# Reshaping a nanobody against a Thermotogota alkaline shock protein

The surface this nanobody covers on its target, an alkaline shock protein from Thermotogota, is mostly helical. One stretch offers a hydrophobic patch of phenylalanine and isoleucine, another presents lysines beside a tyrosine, and charged loop residues lie around them. Nothing here comes from a binding experiment: structures and outcomes alike are computed.

Target sequence: MRIMLENGELEITLNALKKIVYFATLESYGTVGLGDSRSFFERIFGGDRGIKIEELEDSSLNVDVYIEVEYGVNIREVAKNIADNVAHKLKTLAGCEKLNITVHVVGIR

Starting nanobody: QLQLVESGGGLVQAGGSMRLSCAASRNIAGALVGWHRQAPGKQRELVAKIERDSTDYADSVKGRFTISRDNTKNTVYLQMNSLKVEDTAVYYCAAFDFDDFDTYWGQGTQVTVSS

This is the structural model for those sequences.
């Protein structure tokens, strides 16, 4: 992603954007009561990164986040909180304006 | 691209101590590094992780195991104290590299705790 500056340009790499999403998701694990984040790290270590980002031709970002939730939580509310925090961090830290964020609930524990 | 080599495993009596080492082929100061173990017939489990200065442990090893690193040697350690027979497993080092968003595994080192 490239942004024009007064005396040059800014390039934000895909890996930098993935880092923002990774930390925003971990922050949400502590905030929304997803329980122990160990399953997220086990997914990361297992080669399923839990995060996919695609930059489209119209400069929009498709962001996919894969989570497990504890039994008994409100899945809709948890997914909304994660999507909102990811969107907020991408907008405030990287200036991303067009975001399509999908939270995939891939398991209940 | 990133190579990890575990060492320090072997046979130890219950109540004993052992330190595992995970030597990396390049700088891993920015990586998420974890020690995992797999006992016979069980799934591999994360027992300790380190990211920068943040550490965390599985409940079964908390207070007995300590993960640490020496960035000048590109090495991550697992100090294991008060070992139990239940700690018998193959121990694997894994590093998730944020630069390529990929995970690298060592070949594992056997830890056997006898009564």
């Amino acid at each position: 992603m490239r942004i024009m500056l007064e005396n040059g340009e800014l390039e934000i790499t895909l890996n930098a954007l993935k880092k923002i999403v990774y930390f925003a998701t971990l922050e949400s694990y502590g905030t929304v009561g997803l329980g122990d984040s160990r399953s997220f790290f086990e997914r990361i270590f297992g080669g399923d990164r839990g995060i996919k980002i695609e930059e489209l031709e119209d400069s929009s970002l498709n962001v996919d986040v894969y989570i497990e939730v504890e039994y008994g939580v409100n899945i809709r509310e948890v997914a909304k909180n994660i999507a909102d925090n990811v969107a907020h961090k991408l907008k405030t830290l990287a200036g991303c304006e067009k975001l399509n964020i999908t939270v995939h609930v891939v398991g209940i524990r | 691209q990133l190579q990890l080599v575990e060492s320090g495993g072997g046979l130890v009596q219950a109540g004993g101590s052992m330190r595992l080492s995970c030597a990396a082929s390049r700088n891993i100061a920015g990586a998420l590094v974890g020690w995992h173990r797999q006992a016979p017939g069980k799934q591999r489990e994360l027992v300790a992780k380190i990211e920068r200065d943040s550490t965390d442990y599985a409940d079964s090893v908390k207070g007995r195991f300590t993960i640490s690193r020496d960035n000048t040697k590109n090495t991550v350690y697992l100090q294991m104290n008060s070992l139990k027979v239940e700690d018998t497993a193959v121990y694997y080092c894994a590093a998730f590299d944020f630069d390529d968003f990929d995970t690298y595994w060592g070949q594992g080192t056997q830890v056997t705790v006898s009564s």

Numbering runs sequentially along each chain and follows no antibody scheme. In the starting complex, the binder's L32, H36, L46, A94, T103 and W105 gather around target F45, while F98 and F101 of CDR3 reach across to the target helix carrying K18, K19 and Y22. Each mutant is made from, and compared with, the baseline, meaning the best design up to that point.

## CDR3 and CDR1 against the target helices

The first swap is F101→D in CDR3, where the phenylalanine rests against target K18 and makes a backbone hydrogen bond to target R49. The mutant is predicted to bind worse, and the starting design remains the baseline. The model cannot place it reliably, so there are no new contacts to read. A carboxylate near lysine and arginine looks attractive on paper, but aspartate is short and costly to strip of water, and it probably cannot replace the ring's nonpolar contact.

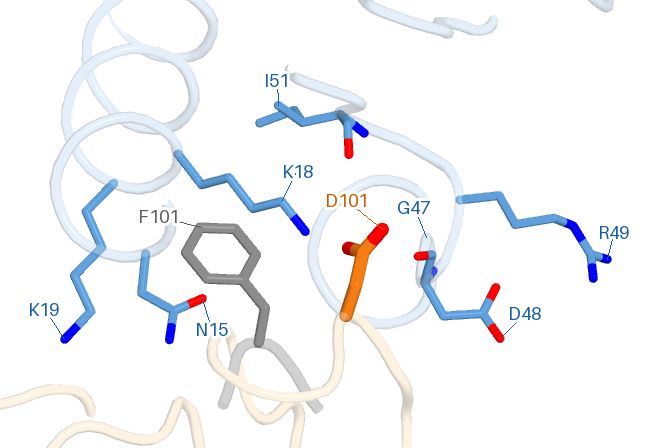
Binder swap F101→D, with the old side chain in gray, the new one in orange, and target residues including K18, K19 and R49 in blue. In every panel, a dashed line is a polar contact in that particular model; the text goes by what most predictions agree on, which may be fewer bonds.

G34→Y puts a large ring on a CDR1 glycine that only grazes target F45. Predicted affinity decreases, and no dependable binding arrangement emerges. Having no side chain may be this glycine's contribution, since it leaves room for the target's phenylalanine to settle among the surrounding binder residues.

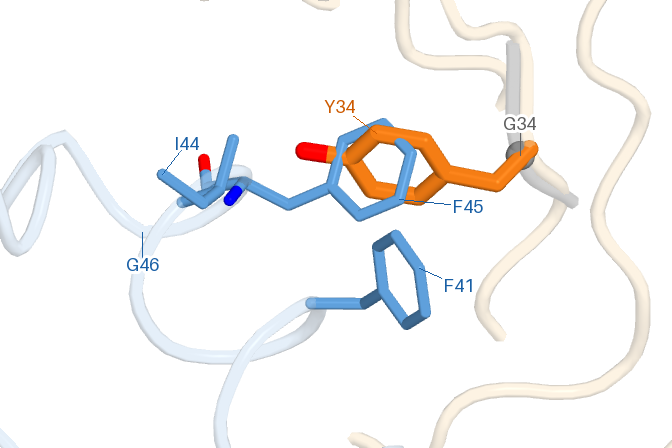
G34→Y overlaid on the baseline pose, beside target F41, I44 and F45.

Back in CDR3, F101→R trades the ring lying against target K18 for a long, positively charged side chain. This is expected to be a weaker binder. Its position on the target is uncertain, though repulsion is a reasonable guess at the cause, with target K18, K19 and R49 all nearby. Neither charge has now served as well as phenylalanine.

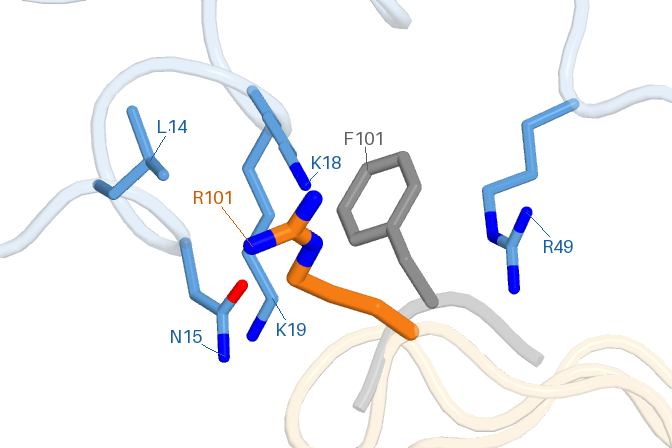
F101→R overlaid on the baseline pose, among target K18, K19 and R49.

F96→P replaces another CDR3 phenylalanine, one that leans on target I44. The swap is predicted to be harmful, and the complex is too uncertain to interpret. Proline removes the aromatic surface, restricts the backbone and has no amide hydrogen to donate, so either lost contact or a distorted loop could be responsible.

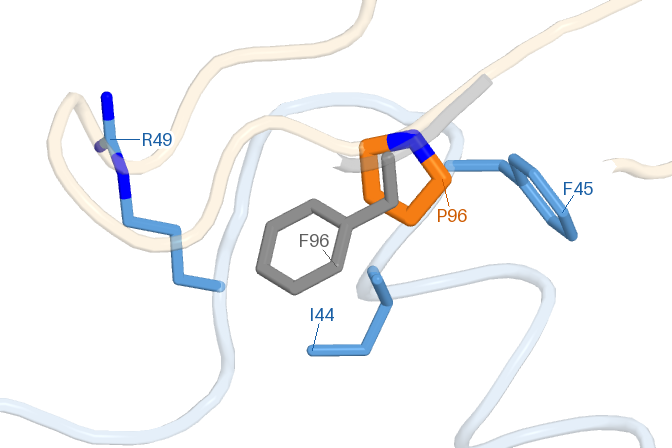
F96→P overlaid on the baseline pose, with target I44, F45 and R49.

Binder T103 has two roles: it hydrogen-bonds to the backbone of target I44 and sits against target F45. With T103→D, the nanobody is less likely to bind, by the model, and has no well-defined placement. Aspartate presumably brings a charge into a hydrophobic spot, and it cannot donate a hydrogen bond as a hydroxyl can.

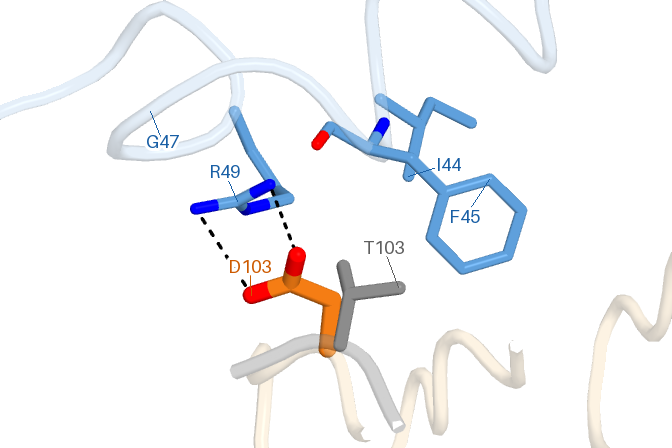
T103→D next to target I44, F45, G47 and R49.

T103→I keeps threonine's branched shape beside target F45 but gives up the hydroxyl available to the I44 backbone. It is predicted to bind worse, again without a trustworthy complex. Because isoleucine is uncharged, charge alone cannot explain this position's sensitivity. The hydrogen bond, the small size or both seem to matter.

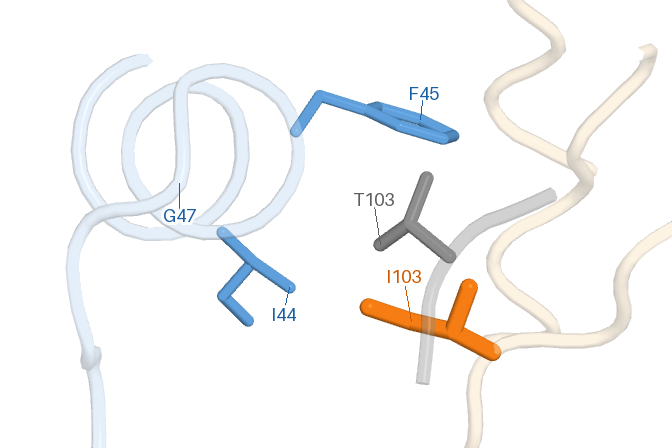
T103→I beside target I44, F45 and G47.

With F101→P, a rigid residue takes over the site that contacts target K18 and R49. Predicted affinity decreases. The model offers no firm view of the new contacts, but proline has little reach toward the lysine and may also bend CDR3. Like aspartate and arginine, it lacks an aromatic ring.

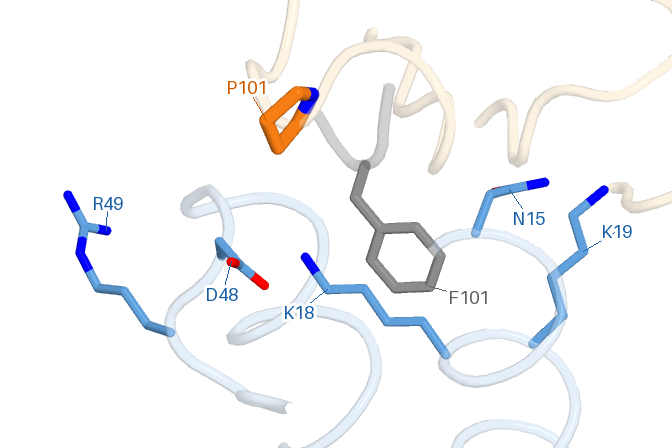
F101→P near target N15, K18, K19 and R49.

In CDR1, L32→F enlarges a leucine that touches both F41 and F45 of the target. The result is expected to be a weaker binder, and it finds no convincing seat on the target. Aromatic rings often pair well, but only when space and angle allow, and the leucine may already fill the available room.

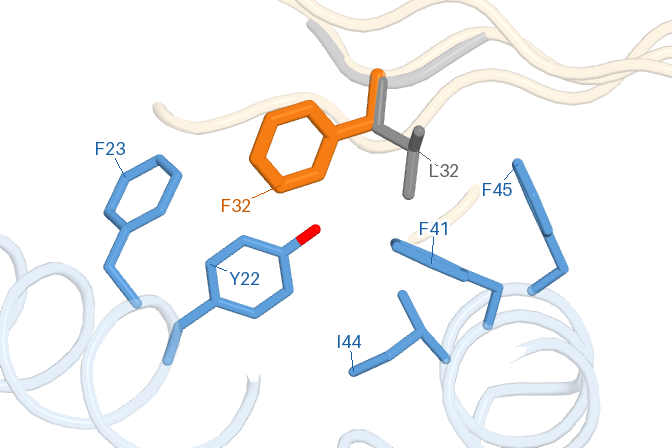
L32→F overlaid on the baseline pose, with target Y22, F41 and F45.

T103→Y retains a hydroxyl at the site contacting target F45 and the I44 backbone, but carries it at the end of a ring. This swap is predicted to be harmful, leaving the binding geometry unresolved. The hydroxyl probably reaches too far to stand in for threonine's. Taken with aspartate and isoleucine, this suggests a need for a compact, neutral hydrogen-bonding residue.

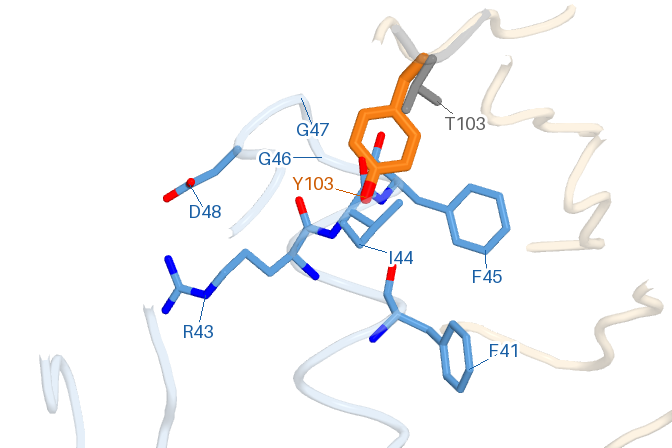
T103→Y overlaid on the baseline pose, near target I44, F45, G46 and G47.

F101→W, still made on the starting design, puts a larger aromatic where phenylalanine meets target K18 and bonds through the backbone to R49. The mutant is predicted to bind far better and becomes the baseline. Tryptophan keeps the K18 contact and extends to target K19 and I51, although the R49 hydrogen bond is no longer seen. Lysine has a long hydrocarbon stem beneath its charge, and a broad indole can cover such stems while also reaching an isoleucine. That wider coverage is the likely source of the gain.

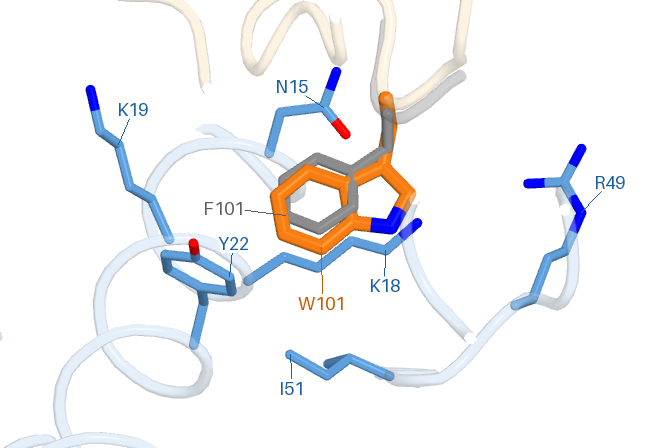
F101→W among target K18, K19, Y22 and I51.

W101→L substitutes a smaller hydrophobic residue for the indole spanning target K18, K19 and I51. Predicted affinity decreases sharply, so tryptophan stays. The leucine mutant cannot be positioned with any assurance. Hydrophobicity by itself appears insufficient here, and the reach and flat face of the ring probably count too.

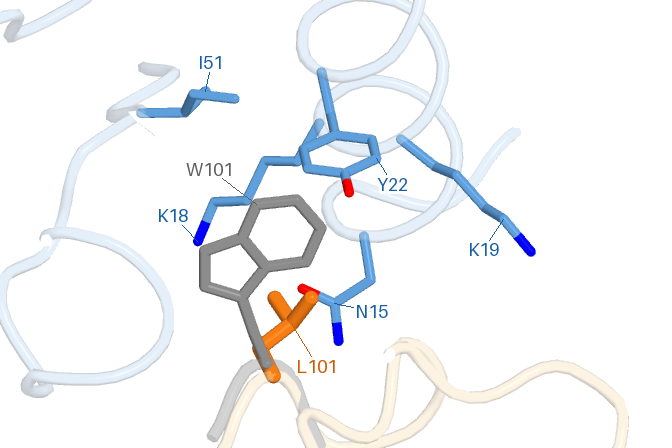
W101→L overlaid on the baseline pose, with target K18, K19 and I51.

## The CDR2 edge

Y57→R changes a CDR2 tyrosine that has no consistent contact with the target. The swap is predicted to be helpful, making Y57→R/F101→W the baseline. Arginine makes no lasting contact either, but things shift elsewhere. Binder F96 gains contact with target F45, binder T103 moves its hydrogen bond from the backbone of target I44 to that of F45, and binder W105 no longer lies against F45. The benefit may be indirect, through a small change in how the nanobody sits.

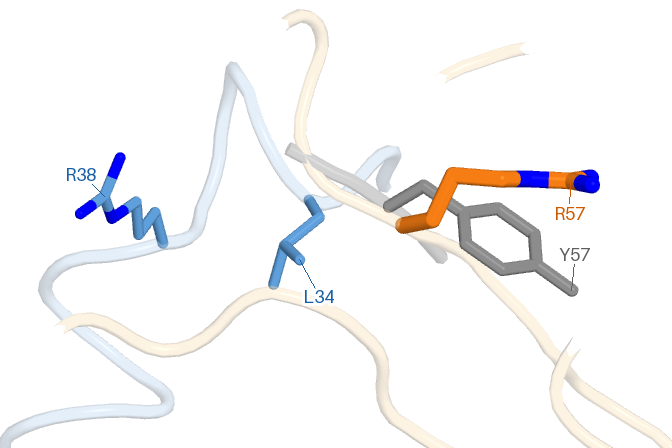
Y57→R with target L34 and R38.

R57→I then exchanges that non-contacting arginine for a branched, nonpolar residue. Predicted affinity is essentially unchanged, and the baseline keeps arginine. Isoleucine also stays clear of the target. Since such different side chains perform alike, the earlier gain may owe more to removing tyrosine than to adding a positive charge.

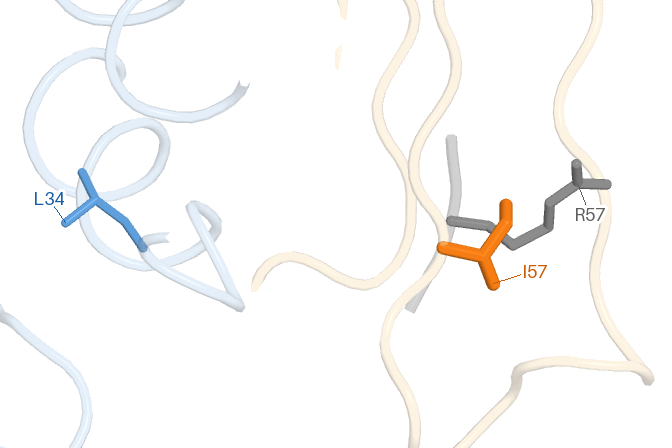
R57→I with target L34.

## In and around CDR1

L32→V shortens the binder leucine that bridges target F41 and F45. This mutant is expected to be a much weaker binder and is dropped. Valine still touches F45 but loses F41, and a salt bridge between binder E45 and target R38 disappears. Binder T103 returns its hydrogen bond to the target I44 backbone, binder F98 picks up target F23, and binder D102 pairs with target R49, evidently without making up the loss. With phenylalanine also unfavorable, position 32 seems to need leucine's particular length and shape.

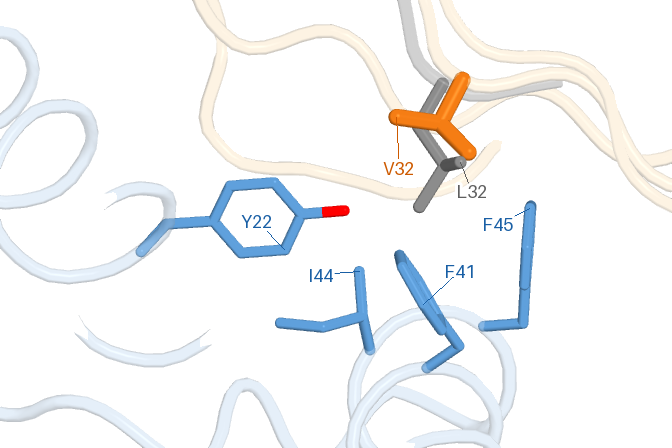
L32→V beside target Y22, F41, I44 and F45.

G30→K adds a long, charged side chain at a CDR1 glycine that does not engage the target. The swap is predicted to be harmless but brings no clear gain, so glycine is retained. The lysine finds no regular partner on the target and probably points into solvent.

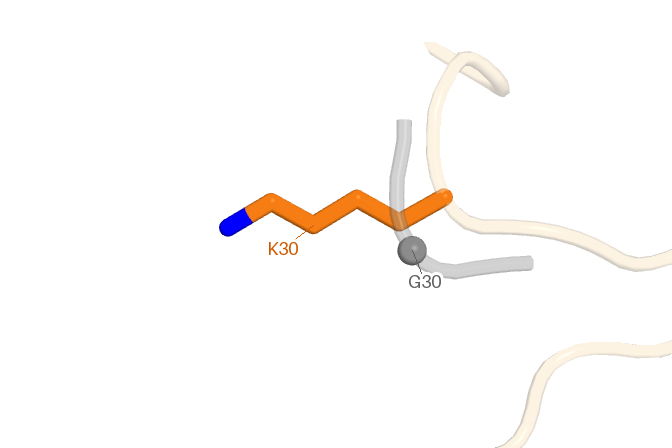
G30→K, with no target residue near enough to be drawn.

Next door, A31→L enlarges an alanine that likewise has no persistent target contact. Predicted affinity increases, and the baseline becomes A31→L/Y57→R/F101→W. Leucine itself remains off the target, while binder W101 gains contact with target G47 and the salt bridge from binder E45 to target R38 is lost. The leucine might steady the binder's loops, but the contacts do not establish a cause. That salt bridge has now vanished in both a favorable and an unfavorable mutant, so it is unlikely to be decisive.

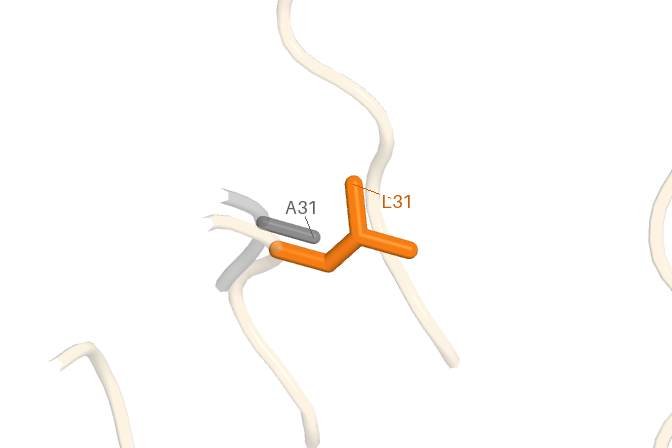
A31→L, with no target residue within drawing range.

## CDR3 and the surroundings of target F45

W101→L comes up again on this baseline, where the tryptophan touches target K18, K19, G47 and I51. The mutant is far less likely to bind, by the model, and yields no reliable complex. The swaps at 31 and 57 apparently do not relieve the dependence on a large ring at 101.

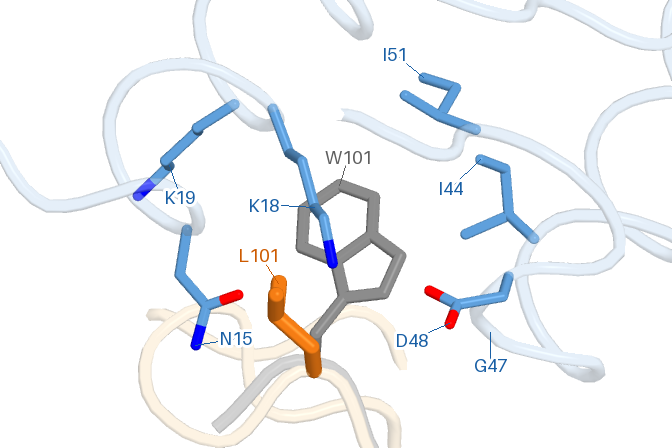
W101→L overlaid on the baseline pose, among target K18, K19, G47 and I51.

At the base of CDR3, A95→R replaces an alanine that only brushes target F45. It is predicted to bind worse, so alanine stays. Arginine has the same marginal contact with F45, which leaves the result unexplained by the interface. One possibility is that its bulk disturbs the nanobody's own packing beneath the loop.

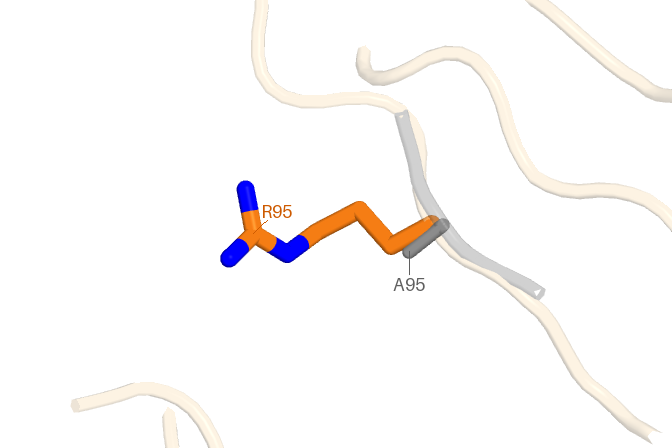
A95→R, with no target residue close enough to appear.

G34→Y is also repeated on the current baseline, with the binder glycine still in glancing contact with target F45. Predicted affinity decreases steeply, the model settles on no credible arrangement, and the swap is discarded. An unfavorable result in both backgrounds supports the idea that tyrosine takes up space the target's phenylalanine needs.

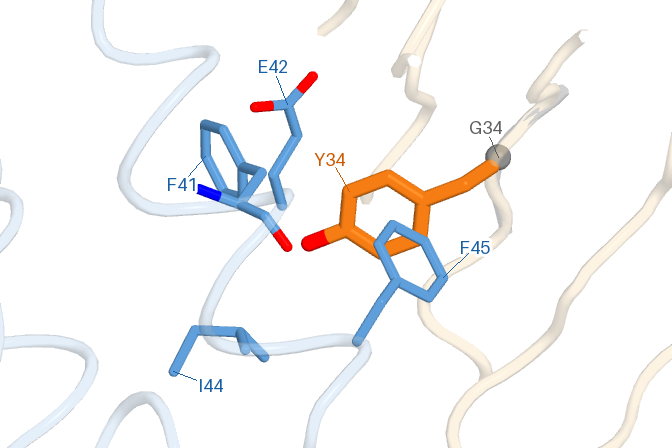
G34→Y overlaid on the baseline pose, near target F41, E42, I44 and F45.

## The interface as a whole

The best design overall is A31→L/Y57→R/F101→W. It is predicted to bind far better than the starting nanobody, and its interface is modelled with confidence.

Final sequence: QLQLVESGGGLVQAGGSMRLSCAASRNIAGLLVGWHRQAPGKQRELVAKIERDSTDRADSVKGRFTISRDNTKNTVYLQMNSLKVEDTAVYYCAAFDFDDWDTYWGQGTQVTVSS

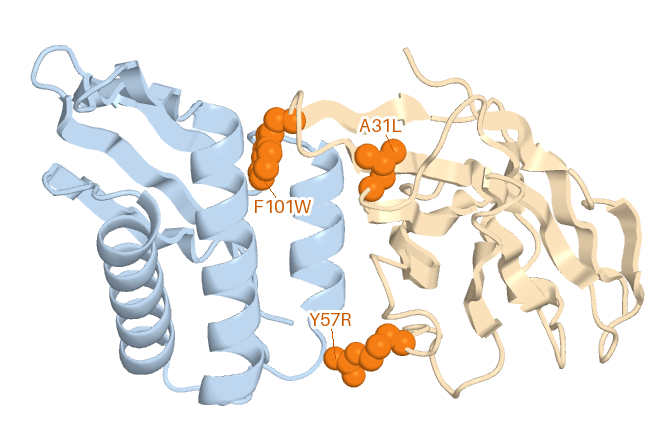
The whole final complex, with the target in pale blue, the binder in pale orange and the side chains of A31→L/Y57→R/F101→W as orange spheres.

The predictions favor a binder that fits closely around target F45 and its neighbors F41 and I44. Binder L32, H36, L46, A94, F96 and T103 supply that surface, although H36, L46 and A94 are untested. Leucine is preferred at 32 over both a shorter and a bulkier residue, glycine at 34 over tyrosine, and phenylalanine at 96 over proline. At 103 the preference is for threonine, which is small and can hydrogen-bond to the target backbone.

On the lysine-bearing helix, the model favors a broad aromatic at binder position 101, with tryptophan covering target K18 and K19 and reaching G47 and I51. Binder F98, D99 and E51, also untested, add contacts along that helix. Away from direct contact, leucine at 31 and either arginine or isoleucine at 57 are favored for less certain reasons, and position 30 tolerates lysine.

By these predictions, the things to avoid are charged or smaller residues at 101, bulk at 34 or 95, proline at the CDR3 aromatic sites tested, and larger or charged replacements for T103. Even where this target shows positive charges, the side chain it is predicted to prefer at 101 is a large, neutral ring.